# Substitutions in a nanobody against Sm protein F

The target is eukaryotic Sm protein F: MNRIVNNNQPINPKPFLNSLLGKKVIVKLKWGNRFSGTLISTDDWMNLHLIKTEELIGFDHGEKIGELMIRYNNVMWISKC

The starting nanobody, numbered sequentially along the chain rather than by an antibody scheme: DVQLVESGGGLVQAGGSLRLSCAASGFTVRSSNMYWGRQAPGKGREWVSGIYSGGGAIAYAKSVKGRFTISRDNAKNTLYLQMNNLKPEDTALYYCARRESSYSPKRYWGQGTQVTVSS

Here is the predicted structure of the unmutated complex.
């Protein structure tokens, strides 16, 4: 399983998120934004902390943005690279 | 007619604080990807901080993390940058920017507000 989708089902995503710690991930927000980076922590509220992060824009453009904090309720899906 | 008008810059001693504002018109800040950037004398533009649509994703350049805070007031259609513990290397023209789409790198910028940090 390389992806979890946040689809309003009562599914506990925490075991999958814990399996991603230290790994490069891609995150898509409900608003369409996509980011790649290394997931270094998640907290009790499932906030995601990424480092070495790029914002992916369109199909061939990435912008380096450093450190990113994401609230899980804004995540459409998160995937292992 | 899209407009971005920055204000709140000035001269401040090192260690001080400033709060920048960016008043937006012609679009809704809440539904936009909004950014602060800066340009020091003789240098290219540098990305500082961003707040993404929905407000649940916020990023900072390593050089400002822990000192600067991006926020917005959707009722006033205004973006903010709270800058604390300012350093001489923070001296720059600060501008807010908007990107309309996650699928295009095109951005719109304001004219900027000058921040000068004396040592």
């Amino acid at each position: 399983m390389n992806r979890i989708v946040n689809n309003n089902q009562p599914i506990n995503p925490k075991p999958f998120l814990n399996s991603l710690l230290g790994k490069k991930v891609i995150v898509k927000l409900k608003w369409g934004n996509r980011f790649s980076g290394t997931l270094i922590s998640t907290d009790d509220w499932m906030n995601l902390h990424l480092i070495k992060t790029e914002e992916l824009i369109g199909f061939d453009h990435g912008e380096k943005i450093g450190e990113l904090m994401i609230r899980y309720n804004n995540v459409m899906w998160i995937s292992k690279c | 007619d899209v407009q971005l008008v920055e204000s709140g810059g000035g001269l401040v001693q090192a260690g001080g604080s400033l709060r920048l504002s960016c008043a937006a018109s012609g679009f809704t800040v809440r539904s936009s990807n909004m950014y602060w950037g800066r340009q020091a004398p003789g240098k290219g533009r540098e990305w500082v901080s961003g707040i993404y649509s929905g407000g649940g994703a916020i990023a900072y350049a390593k050089s400002v993390k822990g000192r600067f805070t991006i926020s917005r007031d959707n009722a006033k259609n205004t973006l903010y940058l709270q800058m604390n513990n300012l350093k001489p290397e923070d001296t720059a023209l600060y501008y807010c920017a908007r990107r309309e789409s996650s699928y295009s790198p095109k951005r719109y910028w304001g004219q900027g507000t000058q921040v000068t940090v004396s040592s």

Every structure and outcome here is predicted, and none comes from a measurement.

## Trial 1: G56D and A57I

For G56D with A57I, the model expects binding to fall sharply. In the starting binder's CDR2, G56 makes a backbone-to-backbone hydrogen bond with target R71, while A57 grazes target L29, L68, M69 and I70. The variant cannot be placed reliably on the target. Larger side chains may crowd this close approach, though either substitution could be responsible.

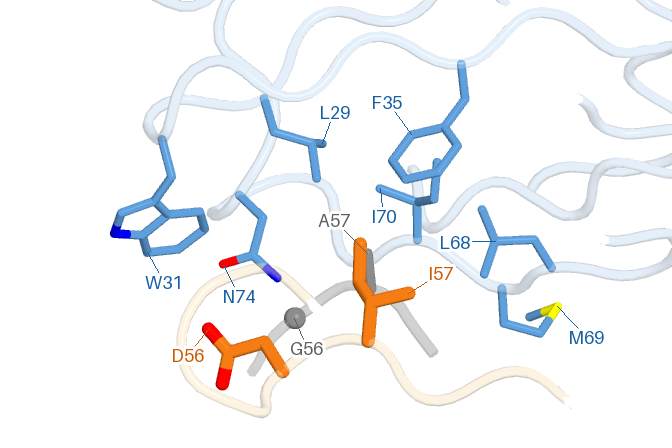
G56D and A57I near target L29, I70 and N74, with old side chains in gray, new ones in orange and target residues in blue. The close-ups each come from a single predicted structure, whose polar contacts are dashed; the discussion ignores those that don't recur across predictions.

## Trial 2: N33H and A59D

N33H and A59D in the binder greatly weaken predicted binding. Binder N33, in CDR1, originally hydrogen-bonds to the target's own N33, and A59 in CDR2 rests against target I65 and L68. No dependable complex emerges for the variant. A charge beside those hydrophobic residues is a plausible cost, as is the bulk of histidine.

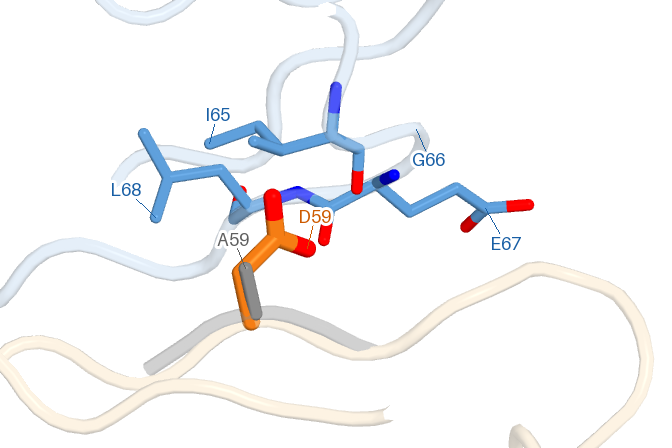
A59D overlaid on the earlier design's pose, beside target I65, E67 and L68.

## Trial 3: Y52L and I58T

Assessed with Y52L and I58T, the binder is predicted to fall far short of the running best, still the starting design. In CDR2, Y52 lies against target N33, F35 and E55 and hydrogen-bonds to that glutamate, while I58 pairs its backbone with target M69. The variant's placement is uncertain. Leucine may fit a surface suited to a flat ring poorly, but its effect cannot be separated from the threonine's.

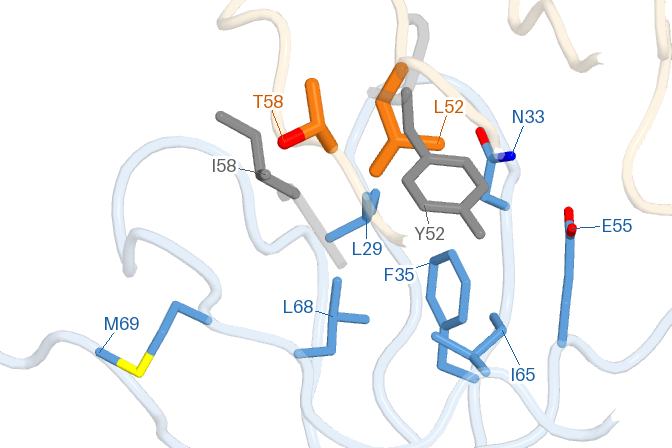
Y52L and I58T with target N33, F35, E55 and M69.

## Trial 4: Y52F and S53A

Think of Y52F with S53A as a large upgrade to predicted binding. Each substitution removes a hydroxyl from CDR2. F52 gives up the hydrogen bond to target E55 and the contact with target N33, but it still packs against target F35 and E55 and now meets I65 and L68 as well. A53 sits against target W31, as the serine did.

Elsewhere, binder R99 loses its salt bridge to target E63. A better match between nonpolar surfaces seems to outweigh the lost polar contacts. Both substitutions carry forward into the new running best.

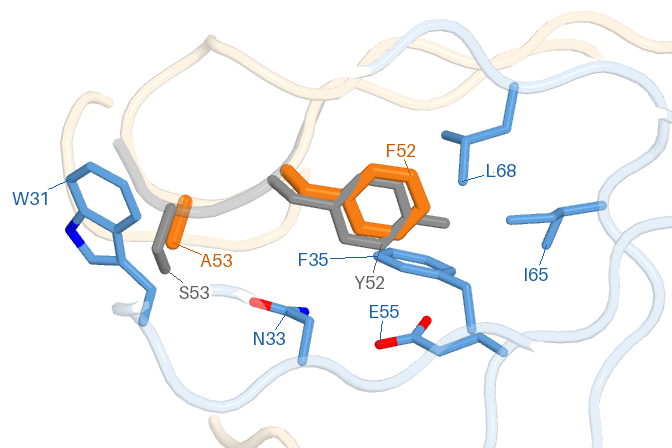
Y52F and S53A among target W31, F35, E55, I65 and L68.

## Trial 5: S102G and P105T

The predicted effect of S102G and P105T on affinity is detrimental. In CDR3, S102 hydrogen-bonds to target N33 and pairs its backbone with target G58, whereas glycine only brushes target I57. P105 leans on target H61, but threonine finds no lasting contact. Both substitutions may loosen the loop, and neither is kept.

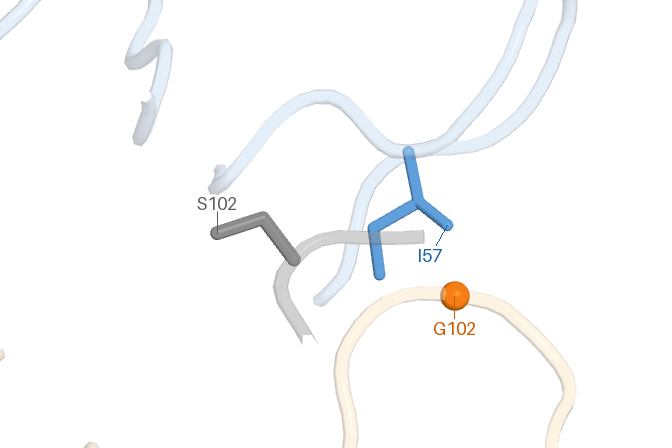
S102G beside target I57, with the old binder overlaid on the new pose.

## Trial 6: F52Y and R107L

If F52Y and R107L are applied, binding is expected to drop steeply. F52Y returns a hydroxyl to the ring beside target F35, I65 and L68, and R107L removes the CDR3 charge that pairs with target E63. The model finds no convincing arrangement for this variant. Since the starting design docks with tyrosine at position 52, the missing salt bridge probably contributes.

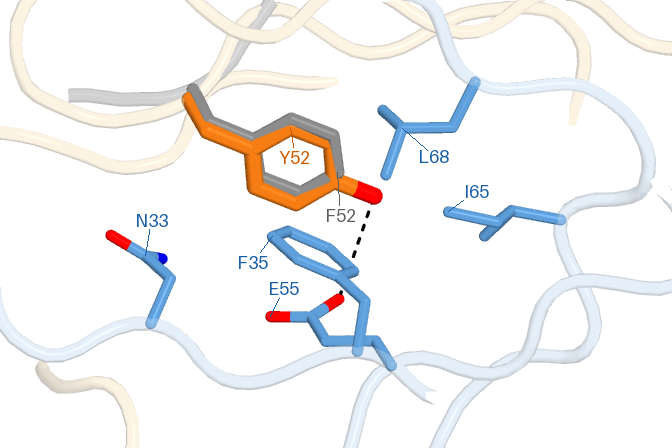
F52Y with target F35, E55, I65 and L68.

## Trial 7: N33T and S102P

For N33T with S102P, the model expects binding to rise. Binder T33 preserves the hydrogen bond to target N33. P102 trades serine's hydrogen bonds for packing against target G32 and N33, and its ring may hold CDR3 in a useful shape.

CDR2 contacts shift too: the backbone of G56 gains a hydrogen bond to target N74, and A57 settles against target I70. Meanwhile, binder W47 and A59 lose their packing against target I65, and binder Y60 loses its backbone bond to target E67. The pair joins the running best and shares the credit.

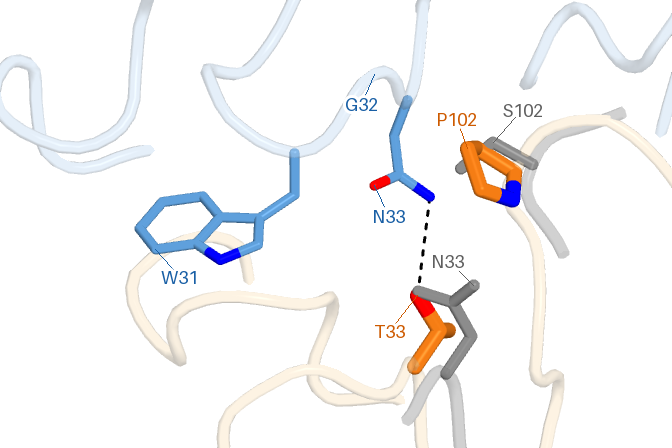
N33T and S102P near target W31, G32 and N33.

## Trial 8: R30M and P102G

R30M and P102G in the binder severely weaken modelled binding. R30 in CDR1 only skims target W31, while P102 packs against target G32 and N33. The variant has no trustworthy placement. Swapping rigid proline for flexible glycine is a likely cost, although the glycine variant in trial 5 still docks, so R30M may matter too.

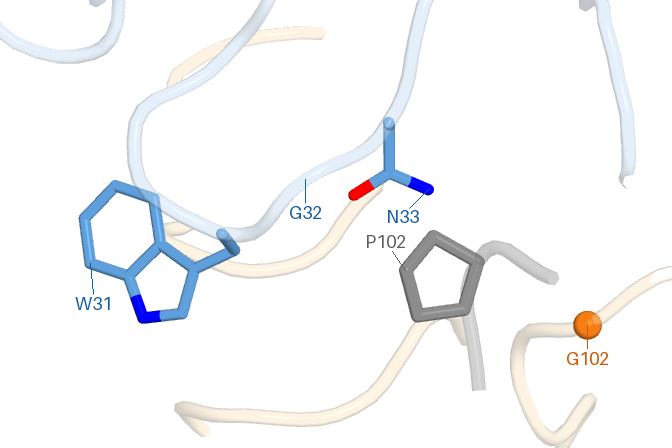
P102G overlaid on the earlier design's pose, near target W31, G32 and N33.

## Trial 9: A57M and Y103S

Assessed with A57M and Y103S, the binder is predicted to underperform the running best by a wide margin. Methionine keeps alanine's contact with target I70 and extends to L29 and F35. However, binder G56 loses its backbone bond to target R71, and binder F52 no longer packs against target I65 and L68. The longer side chain may be wedging CDR2 out of position. Binder residue 103 makes only glancing contact as either tyrosine or serine.

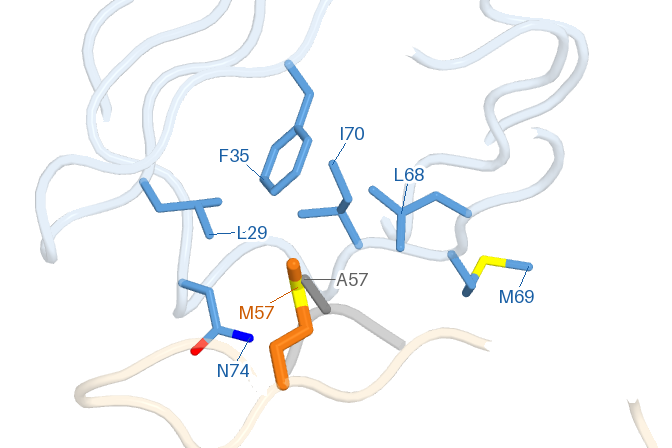
A57M among target L29, F35, L68 and I70.

## Trial 10: A57N and P102S

Think of A57N with P102S as a major downgrade to predicted binding. N57 packs against target L29 and I70 and hydrogen-bonds to the backbone of target R71, but neighboring G56 loses its bonds to target R71 and N74. S102 recovers the backbone bond to target G58 while giving up proline's packing. The new hydrogen bonds appear to be poor replacements for the lost contacts.

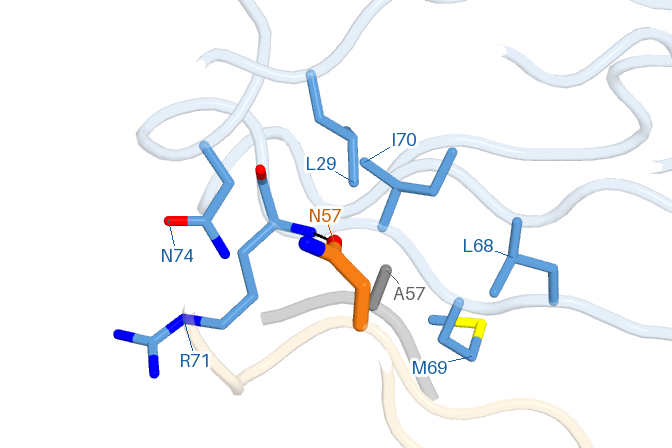
A57N with target L29, I70, R71 and N74.

## Trial 11: S104F and P105R

The expected effect of S104F and P105R on affinity is unfavorable. F104 merely grazes target I57, like the serine before it. R105 replaces proline's packing against target H61 with a hydrogen bond to that residue's backbone, a salt bridge to target D60 and packing against target I57. These contacts do not explain the decline, though losing proline's restraint on CDR3 might.

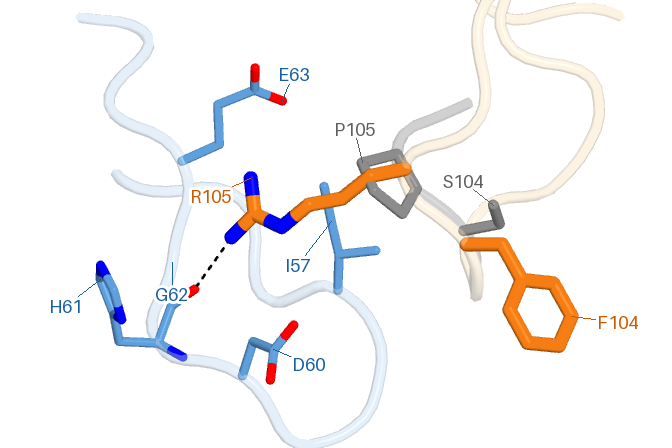
S104F and P105R beside target I57, D60 and H61.

## Trial 12: A57N and P105N

If A57N and P105N are applied, predicted binding goes down a long way. N105 still rests on target H61, as proline does. N57 reaches target L29, I70 and N74 and bonds to the backbone of target R71, and again binder G56 loses its bonds to target R71 and N74. That repetition suggests asparagine disturbs the CDR2 backbone, although it is not tested alone.

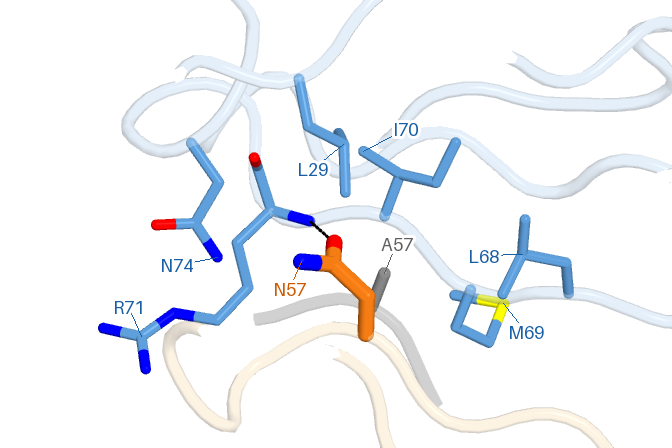
A57N surrounded by target L29, I70, R71 and N74.

## Trial 13: P102S and P105N

For P102S with P105N, the model expects binding to fall substantially. S102 keeps packing against target N33 but no longer against G32. N105 now makes only faint contact with target I57, H61 and G62. Removing both prolines probably leaves CDR3 less well shaped for this surface.

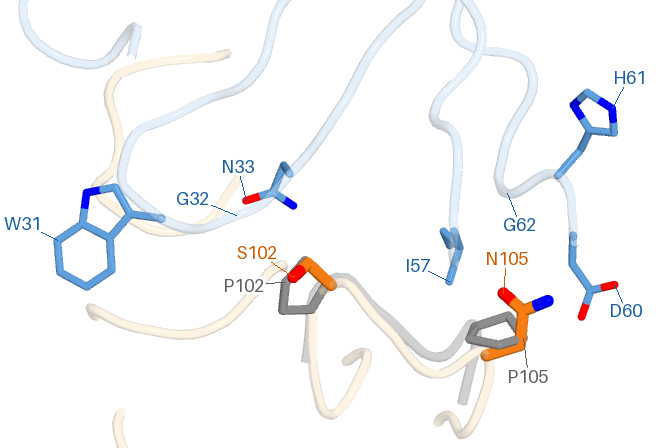
P102S and P105N with target G32, N33, I57 and H61.

## Trial 14: A53I and A59N

A53I and A59N in the binder greatly reduce predicted binding. I53 lies against target W31, as alanine does. N59 turns a marginal contact into packing against target L68 and a hydrogen bond to the backbone of target I65. Yet binder T33 loses its bond to target N33, and binder R99 comes off target I57. Added bulk in CDR2 may shift the other loops away from their partners.

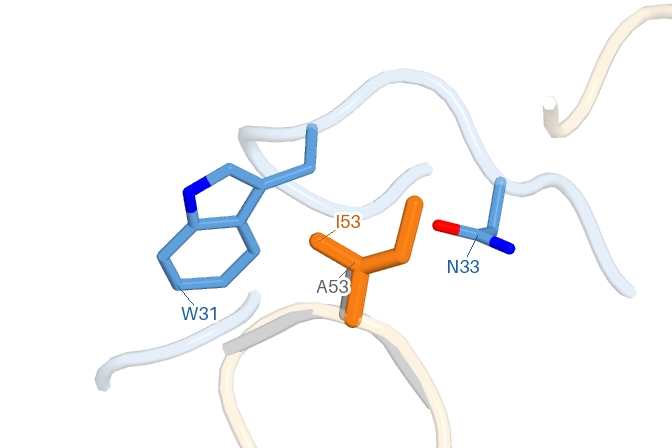
A53I beside target W31 and N33.

## Trial 15: R99F and Y103N

Assessed with R99F and Y103N, the binder is expected to trail far behind the running best. R99 in CDR3 forms a salt bridge with target E55 and packs against target I57, while Y103 sits at the fringe of the interface. The model cannot settle on a complex for the variant. Losing the charge opposite the glutamate is a natural explanation, but Y103N may contribute.

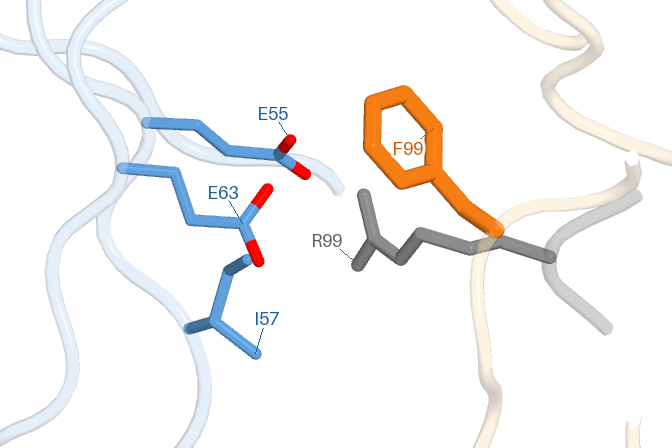
R99F overlaid on the earlier design's pose, near target E55, I57 and E63.

## Trial 16: Y35K and G56A

Think of Y35K with G56A as a downgrade to modelled binding. Binder Y35 only brushes target E55 and E63, whereas lysine forms a salt bridge with E63. A56 keeps the backbone bond to target R71 and packs against target L29 and N74, but lacks glycine's hydrogen bond to N74. That loss, or the cost of shielding a lysine from water, may outweigh the gains.

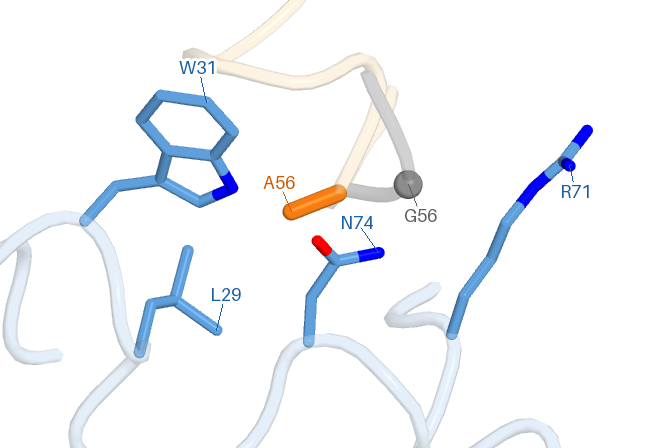
G56A with target L29, W31, R71 and N74.

## Trial 17: I58T and P102S

The predicted effect of I58T and P102S on affinity is strongly detrimental. T58 retains isoleucine's backbone pairing with target M69, and S102 packs against target N33 without proline's contact to G32. Such modest changes hardly account for the size of the drop. A more flexible CDR3 could contribute, as could a role for the isoleucine side chain within the binder.

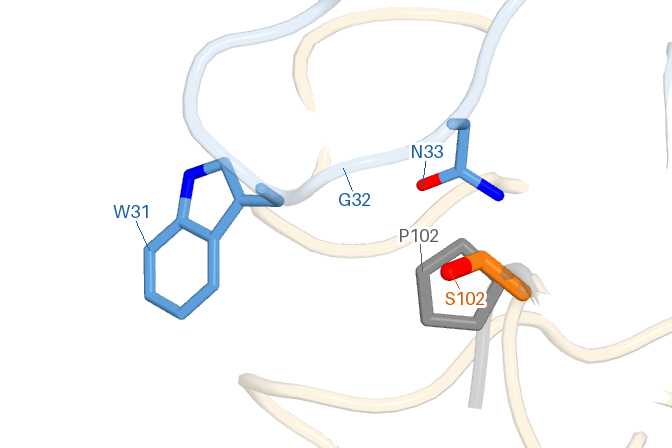
P102S beside target W31, G32 and N33.

## Trial 18: T33I and Y103V

If T33I and Y103V are applied, binding is predicted to go down. Isoleucine lacks threonine's hydroxyl, and the hydrogen bond to target N33 gives way to a light touch. V103, like tyrosine, only skims target I57 and G58. Binder W47, A59 and Y60 regain their contacts with target I65 and E67, apparently without making up the difference.

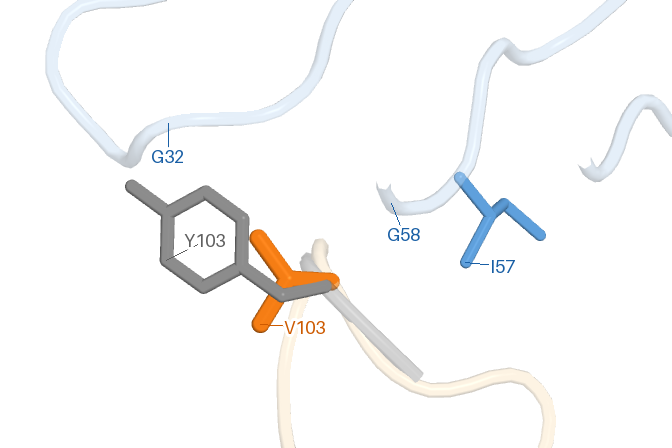
Y103V near target G32, I57 and G58.

## The best design overall

The best design comes from trial 7 and carries N33T, Y52F, S53A and S102P: DVQLVESGGGLVQAGGSLRLSCAASGFTVRSSTMYWGRQAPGKGREWVSGIFAGGGAIAYAKSVKGRFTISRDNAKNTLYLQMNNLKPEDTALYYCARRESPYSPKRYWGQGTQVTVSS

It is predicted to bind far better than the starting design, with moderate confidence in the modelled interface.

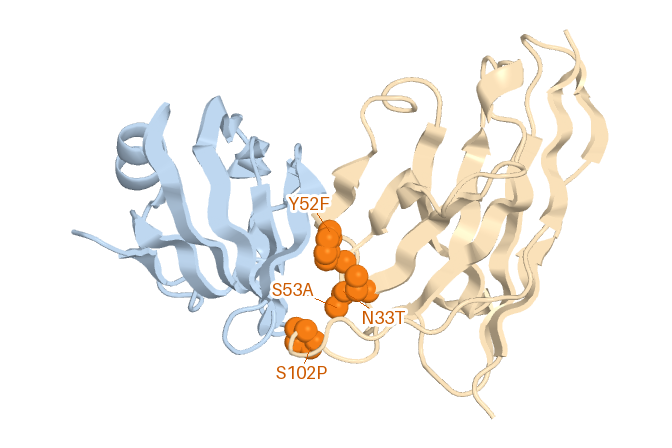
The final complex, with the target in pale blue, the binder in pale orange and side chains that differ from the start as orange spheres.

## What Sm protein F wants from a binder

The predictions favor a compact, nonpolar CDR2. Binder F52 supplies an aromatic ring against target F35, E55, I65 and L68, and a small A53 meets target W31. Binder G56 and I58 pair their backbones with target R71 and M69, with A57 between them against target I70.

Around that core, the favored design has a small hydrogen-bonding side chain, T33, facing target N33. In CDR3, prolines at 102 and 105 rest against target G32, N33 and H61. Positive charges at binder R99, R107 and framework K65 meet target E55, E63 and E67, respectively.

Because substitutions come in pairs, preferences at single positions remain inferences. Still, the predictions argue against enlarging binder positions 53, 56, 57 or 59, and against replacing those CDR3 prolines or arginines. They favor preserving the close backbone fit of CDR2 over adding side-chain contacts that disturb it.